# Reading the interface of a Peptidase E minibinder

The target was Peptidase E from Flavobacteriales, possibly a single domain of it: MNLLKASIFAFILPLFMSSAHKYYVSVTQITYVKEKASVQMISRIDIADLEYTLQERYDATIKLTTLDEDPMVNDYIKKYLNQKIDIKINTQNTPFRFIGKEYENDLIVCYLEIENVKSINTIEISNMLLFDLFPKQKNVVKTKINSEANNLIFTTEDQNQYLNFK

The starting binder had 73 residues: SPFKEWRDRFSEGFADVIRDIGRRILEEDSGDSDDDRRRRDFLEDELDRRLDALPDDADDDTILRVLLEVLRM

In silico complex, binder last:
Amino acid sequence: MNLLKASIFAFILPLFMSSAHKYYVSVTQITYVKEKASVQMISRIDIADLEYTLQERYDATIKLTTLDEDPMVNDYIKKYLNQKIDIKINTQNTPFRFIGKEYENDLIVCYLEIENVKSINTIEISNMLLFDLFPKQKNVVKTKINSEANNLIFTTEDQNQYLNFK
Amino acid sequence: SPFKEWRDRFSEGFADVIRDIGRRILEEDSGDSDDDRRRRDFLEDELDRRLDALPDDADDDTILRVLLEVLRM
């Protein structure tokens, strides 16, 4: 019966194609610590995805590793993050500083800070992390600012989002 | 970790954030077939189950790892 064979093939083919896809997610947490005049950020990014991206963009020999890592790796990470994440506070460009990183499991944890922020009335976030090689990437940003919490999802179709805190 | 204070600032309610985000991701990536909806529903239930099974003091790395594991199933 050709209908049974066609049904089995149609069912198996989508499952095979679906199982070949890897979910691509990053999570960035942003908090405003008013008593320190500091916006503190933690980004959790897949090590393999970031390594591949840095290799394709900059230098094929880049390795993100806990063993004798080349000091230049930090410079490439800083360069990449500054190119892909943009923060405007109160309509002004506010560059962040790369404080450091840690490797945990399959994730790199990046610590970022914007200093000398006396108040936040508005924040505009542009996040294009990993979109250059992973069009299905989703970049989650959780903010905690002025007693408000927001959960934002950035995609290739929605790369810039704005919050107003009154 | 020298960054413990930074990590602790985000701990309250993080499991609920991850639950919301995980559901939004699973729904956006789901196809429209009955099998696609069953898989999405299964993964959403599995995410809920694993997050609910975590101790109340689970750290954010553990909570995020649950999401990534479910998404990669």
């Amino acid at each position: 019966m050709n209908l049974l064979k066609a049904s089995i093939f149609a069912f198996i083919l989508p499952l095979f194609m679906s199982s070949a896809h890897k979910y691509y997610v990053s999570v960035t947490q942003i908090t405003y610590v008013k008593e320190k005049a500091s916006v503190q950020m933690i980004s959790r990014i897949d090590i393999a995805d970031l390594e591949y991206t840095l290799q394709e963009r900059y230098d094929a020999t880049i390795k993100l590793t806990t063993l004798d890592e080349d000091p230049m790796v930090n410079d490439y990470i800083k360069k990449y993050l500054n190119q892909k994440i943009d923060i405007k506070i109160n309509t002004q460009n506010t560059p962040f500083r790369f404080i450091g990183k840690e490797y945990e499991n399959d994730l790199i944890v990046c610590y970022l800070e914007i200093e000398n922020v006396k108040s936040i009335n508005t924040i505009e976030i542009s996040n294009m992390l990993l979109f250059d090689l992973f069009p299905k990437q989703k970049n989650v940003v959780k903010t905690k600012i002025n007693s408000e919490a927001n959960n934002l999802i950035f995609t290739t179709e929605d790369q810039n989002q704005y919050l107003n805190f009154k | 970790s020298p960054f413990k204070e930074w990590r602790d600032r985000f701990s309250e309610g993080f499991a609920d954030v991850i639950r919301d985000i995980g559901r939004r991701i699973l729904e956006e990536d789901s196809g429209d077939s009955d099998d696609d909806r069953r898989r999405r529903d299964f993964l959403e239930d599995e995410l809920d189950r694993r997050l609910d099974a975590l101790p109340d003091d689970a750290d954010d790395d553990t909570i995020l790892r649950v999401l990534l594991e479910v998404l990669r199933m």

The site lay mostly across the target's β-strands, where hydrophobic residues such as Val27, Ile42 and Val140 sat among polar and charged ones. The binder faced it with helices 1, 2 and 4. All structures and effects here were computed by a model that predicts and rates the interface, and none was measured. Each mutant was built on and compared with the current lead, initially the starting binder.

## Helices 1 and 4 on the strands

With p.Phe10Asp in helix 1, predicted affinity stayed about level. The ring had rested against target Gln29, Ile30, Thr31 and Ile42. Aspartate kept contact with Gln29, adding a backbone hydrogen bond there and a hydrogen bond to Thr31, which may have offset the lost packing. The edit was not kept.

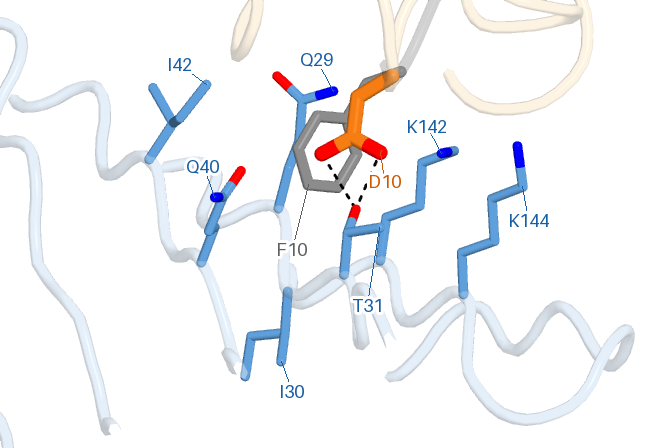
Binder p.Phe10Asp near target Gln29, Thr31 and Ile42, with the old side chain gray, the new one orange and target residues blue. Dashes in these pictures mark polar contacts in a single prediction; only those that persist from model to model count as bonds in the text.

The pair p.Asp35Thr and p.Asp61Glu was expected to make little difference and was also set aside. Binder position 35, in helix 3, had no stable target contact either way. In helix 4, Asp61 had only grazed target Arg44 and Glu104. The longer glutamate reached target Leu107 and formed a salt bridge with Arg44, but also sat against the negative Glu104, so attraction and repulsion may have cancelled.

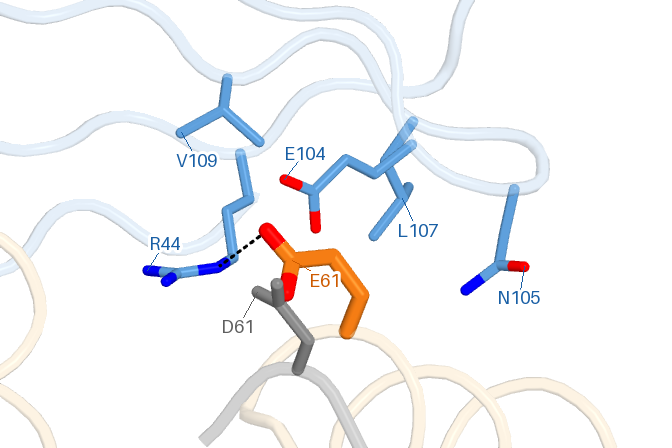
Binder p.Asp61Glu with target Arg44, Glu104 and Leu107.

## The face of helix 2

The p.Ile21Val mutant was predicted to bind better and became the current lead. Isoleucine had packed against target Val140 alone, whereas valine also met Asn151 and Ile153. Removing one carbon perhaps let the helix settle closer to the strands while keeping a hydrophobic contact.

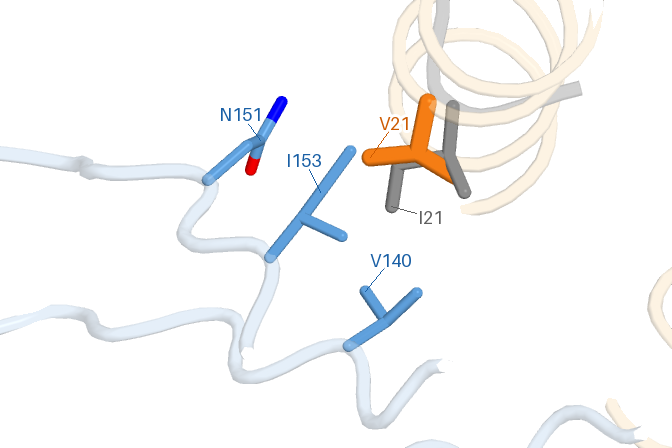
Binder p.Ile21Val beside target Val140, Asn151 and Ile153.

Predicted affinity rose sharply with p.Val17Thr, which was carried forward too. Both side chains lay against target Lys142 and Asn151, but threonine added a hydrogen bond to Asn151. It has nearly valine's shape, with a hydroxyl replacing a methyl, which probably suited these polar neighbours. A salt bridge also appeared between binder Glu12 and target Lys144.

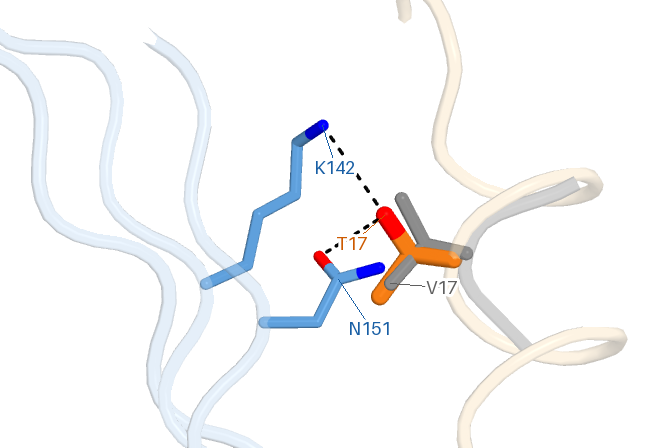
Binder p.Val17Thr beside target Lys142 and Asn151.

## The binder's loops and helix 4

In the N-terminal loop, p.Pro2Arg left predicted binding essentially unchanged and was dropped. Proline had only brushed target Glu102. Arginine skimmed target Ile99, Gly100 and Glu102 without forming a salt bridge.

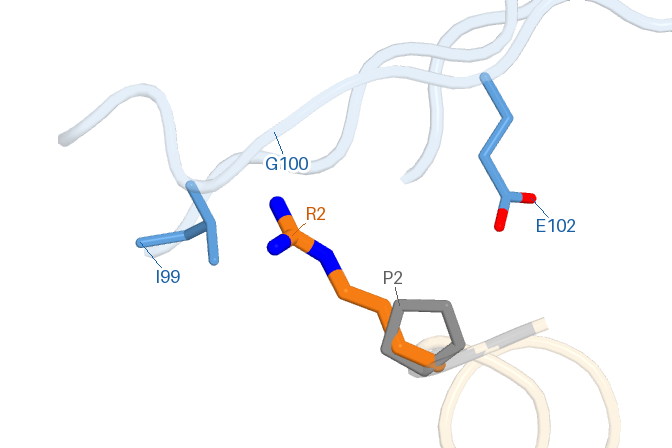
Binder p.Pro2Arg near target Ile99, Gly100 and Glu102.

Combining p.Glu28Leu with p.Asp61Lys was expected neither to help nor to hurt, so the current lead stood. In helix 2, Leu28 leaned on target Lys138, which glutamate had hardly reached. Binder Asp61 by now had a salt bridge to target Arg44, at the price of sitting near Glu104. Lysine gave up both the bridge and the like-charge pairing while still touching Glu104, possibly an even trade.

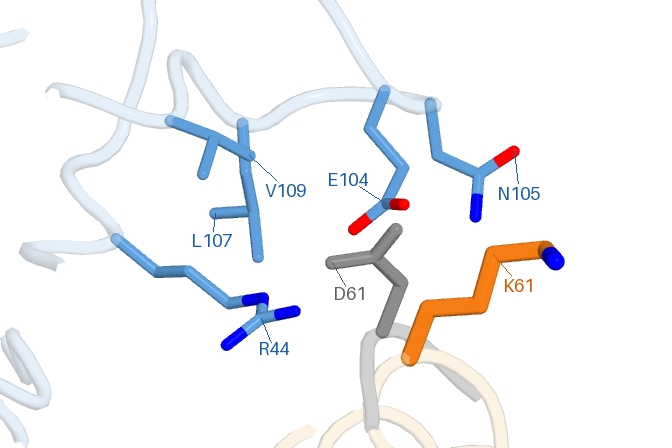
Binder p.Asp61Lys with target Arg44, Glu104 and Leu107.

The p.Phe3Asp mutant was predicted to bind about as well and was not retained. The loop's phenylalanine had covered target Gly100, Glu102 and Tyr111, while aspartate made no lasting contact. Binder Pro2 moved onto Tyr111 as binder Trp6 left it, suggesting that the loop could rearrange to compensate.

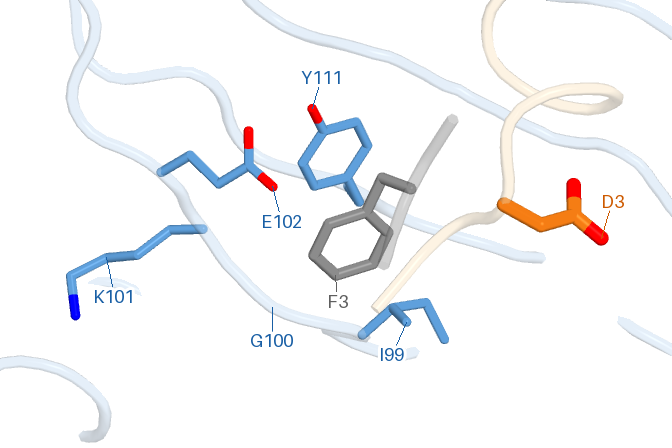
Binder p.Phe3Asp near target Gly100, Glu102 and Tyr111.

In the loop between helices 1 and 2, p.Gly13Trp was expected to hurt and was discarded. Glycine had scarcely met target Lys142, whereas tryptophan pressed against Gln29, Lys142 and Lys144. However, binder Glu12 lost its salt bridge to Lys144, and binder Thr17 lost both its packing and its hydrogen bond with target Asn151. The bulky ring seemed to displace contacts worth more than those it added.

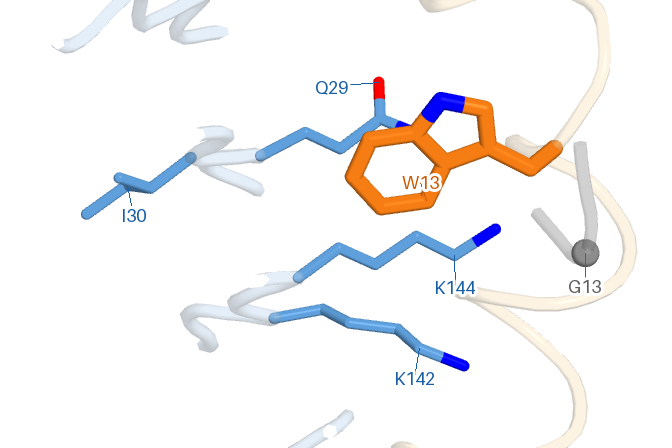
Binder p.Gly13Trp among target Gln29, Lys142 and Lys144.

Predicted affinity fell with p.Leu71Trp in helix 4, so leucine stayed. It had rested on target Tyr23, and tryptophan touched both Tyr23 and Val25. The contacts alone did not explain the decline.

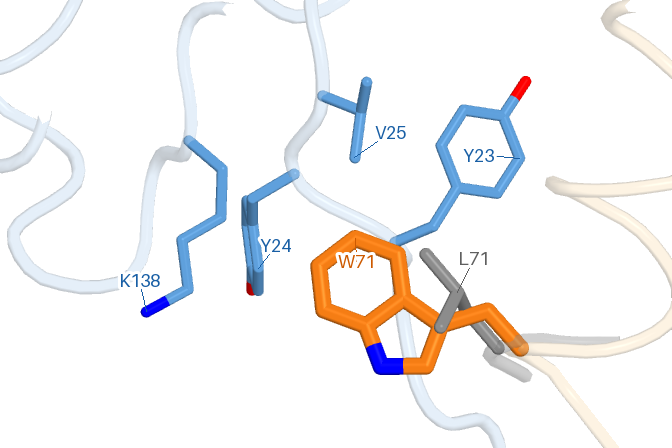
Binder p.Leu71Trp beside target Tyr23 and Val25.

## Helix 1 and its neighbours

Together, p.Trp6Arg and p.Arg7Tyr had little predicted effect and were not adopted. Binder Trp6 had lain across target Gln40, Ile42, Tyr111, Leu112 and Glu113, while binder Arg7 paired with target Glu102 and Glu104. In the mutant, Tyr7 took over the packing against Gln40, Ile42 and Tyr111, and Arg6 formed salt bridges with target Glu113 and Glu115. The two positions roughly exchanged roles, which may explain the tolerance.

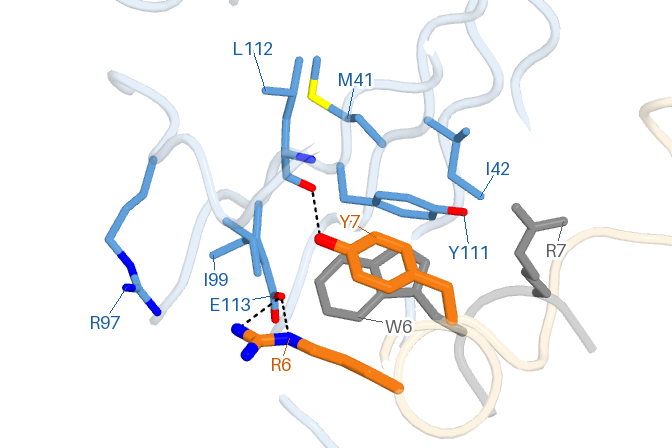
Binder p.Trp6Arg and p.Arg7Tyr near target Ile42, Tyr111 and Glu113, with the old binder laid onto the new pose.

With p.Pro2Lys, predicted affinity held steady, and proline stayed. Both residues made only glancing contact with target Glu102. As with arginine, a positive charge here found no firm partner.

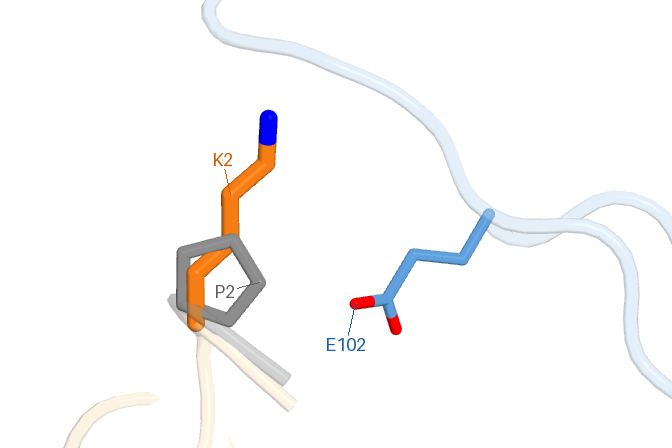
Binder p.Pro2Lys near target Glu102.

The mutant carrying p.Glu5Asp and p.Asp20Glu was expected to be a comparable binder and was passed over. Shortening binder residue 5 removed its salt bridge to target Lys36. Lengthening residue 20, in helix 2, preserved a hydrogen bond to target Asn151 and added packing there. The effects may have been small or may have cancelled.

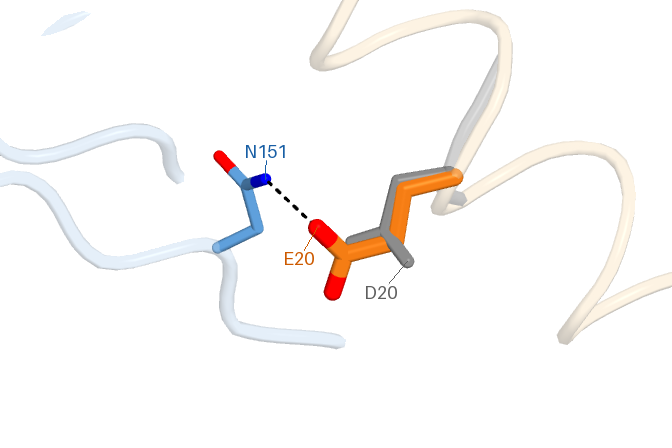
Binder p.Asp20Glu beside target Asn151.

No real change in binding was predicted for the loop edit p.Glu12Asp, which was not kept. The shorter acid lost the salt bridge to target Lys144 and showed a backbone hydrogen bond to Lys142. That suggested the bridge was not the main source of the earlier gain from p.Val17Thr.

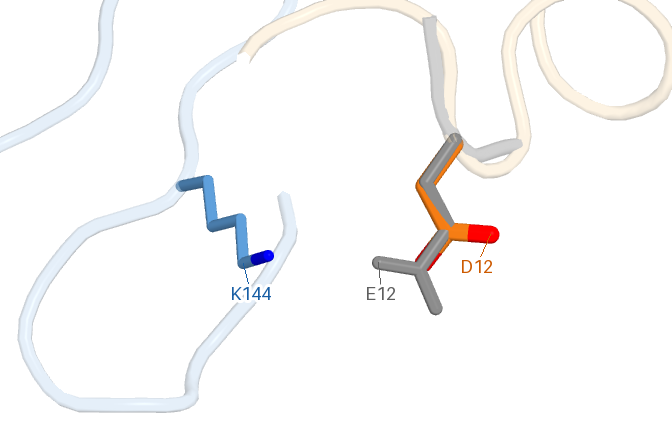
Binder p.Glu12Asp near target Lys144.

With p.Trp6Ala and p.Thr17Phe, the mutant was expected to be a much weaker binder and was rejected. Alanine gave up the tryptophan's broad packing around target Ile42 and Tyr111, making only a backbone hydrogen bond to Gln29. Phenylalanine spread onto target Val27, Val140 and Val141 but lost the hydrogen bond to Asn151. The whole binder shifted, and its Phe3 moved into the vacated patch. Either edit, or both, could have caused the drop.

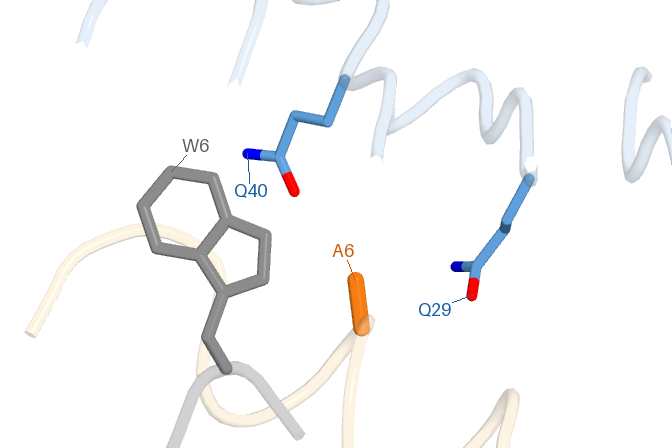
Binder p.Trp6Ala near target Gln29 and Gln40, with the old binder laid onto the new pose.

The p.Phe3Tyr mutant was predicted to bind much like the current lead, which remained in place. Tyrosine still lay against target Glu102 and Tyr111 but no longer Gly100, and its hydroxyl gained no hydrogen bond to the target.

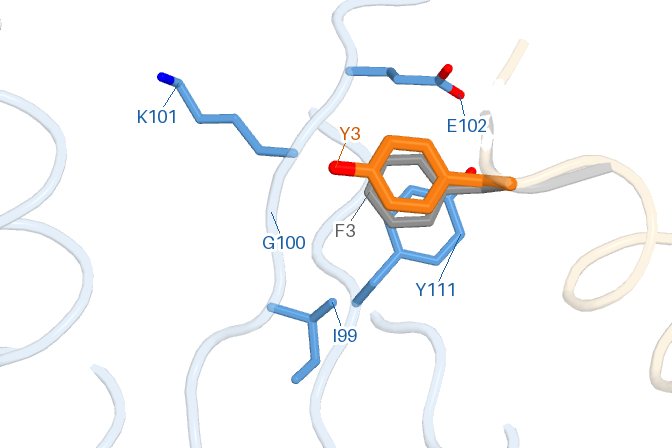
Binder p.Phe3Tyr near target Gly100, Glu102 and Tyr111.

## Around target Ile42 and Arg44

Predicted affinity rose with p.Phe10Met plus p.Asp61Thr, and both edits were kept. Flexible methionine preserved the ring's contacts with target Gln29, Thr31, Gln40, Met41 and Ile42, losing only Ile30. Threonine replaced aspartate's mix of attraction and repulsion with hydrogen bonds to both target Arg44 and Glu104. A neutral hydroxyl plausibly suited a spot between opposite charges, where mutants carrying glutamate or lysine had brought no gain. Neither edit was tested alone, however, so the credit belonged to the pair.

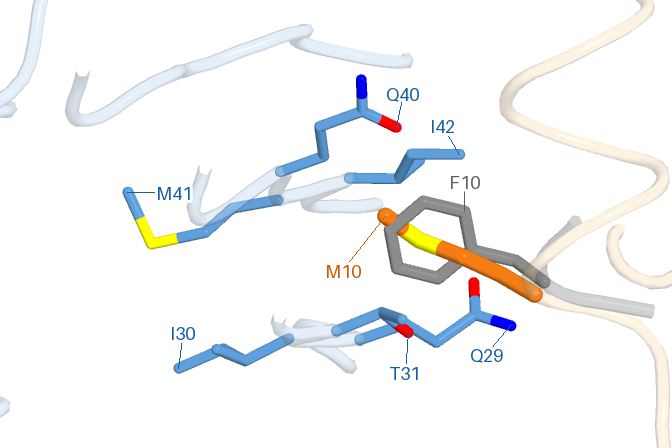
Binder p.Phe10Met among target Gln29, Thr31, Gln40, Met41 and Ile42.

## The whole interface

The best design combined p.Phe10Met, p.Val17Thr, p.Ile21Val and p.Asp61Thr. Its interface was modelled with confidence, and it was predicted to bind far better than the start.

Its sequence was: SPFKEWRDRMSEGFADTIRDVGRRILEEDSGDSDDDRRRRDFLEDELDRRLDALPDDADDTTILRVLLEVLRM

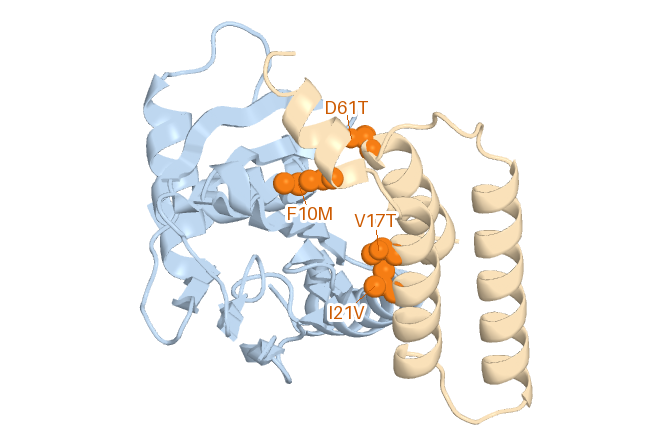
The final complex, with the target pale blue, the binder pale orange and side chains that differ from the start as orange spheres.

The predictions most clearly favored compact side chains on binder helix 2: threonine at 17 to hydrogen bond with target Asn151, and valine at 21 against target Val140 and Ile153. They also favored, as a pair, methionine at 10 over target Ile42 and neutral, polar threonine at 61 between target Arg44 and Glu104. An aromatic ring from binder position 6 or 7 appeared useful on the patch around target Ile42 and Tyr111, though no single edit proved it.

Binder positions 2, 3 and 12 tolerated the edits tried, without predicted benefit. The changes to avoid were tryptophan at 13 or 71 and, above all, alanine at 6 combined with phenylalanine at 17. In each of those mutants a larger side chain touched more of the target, yet predicted affinity fell.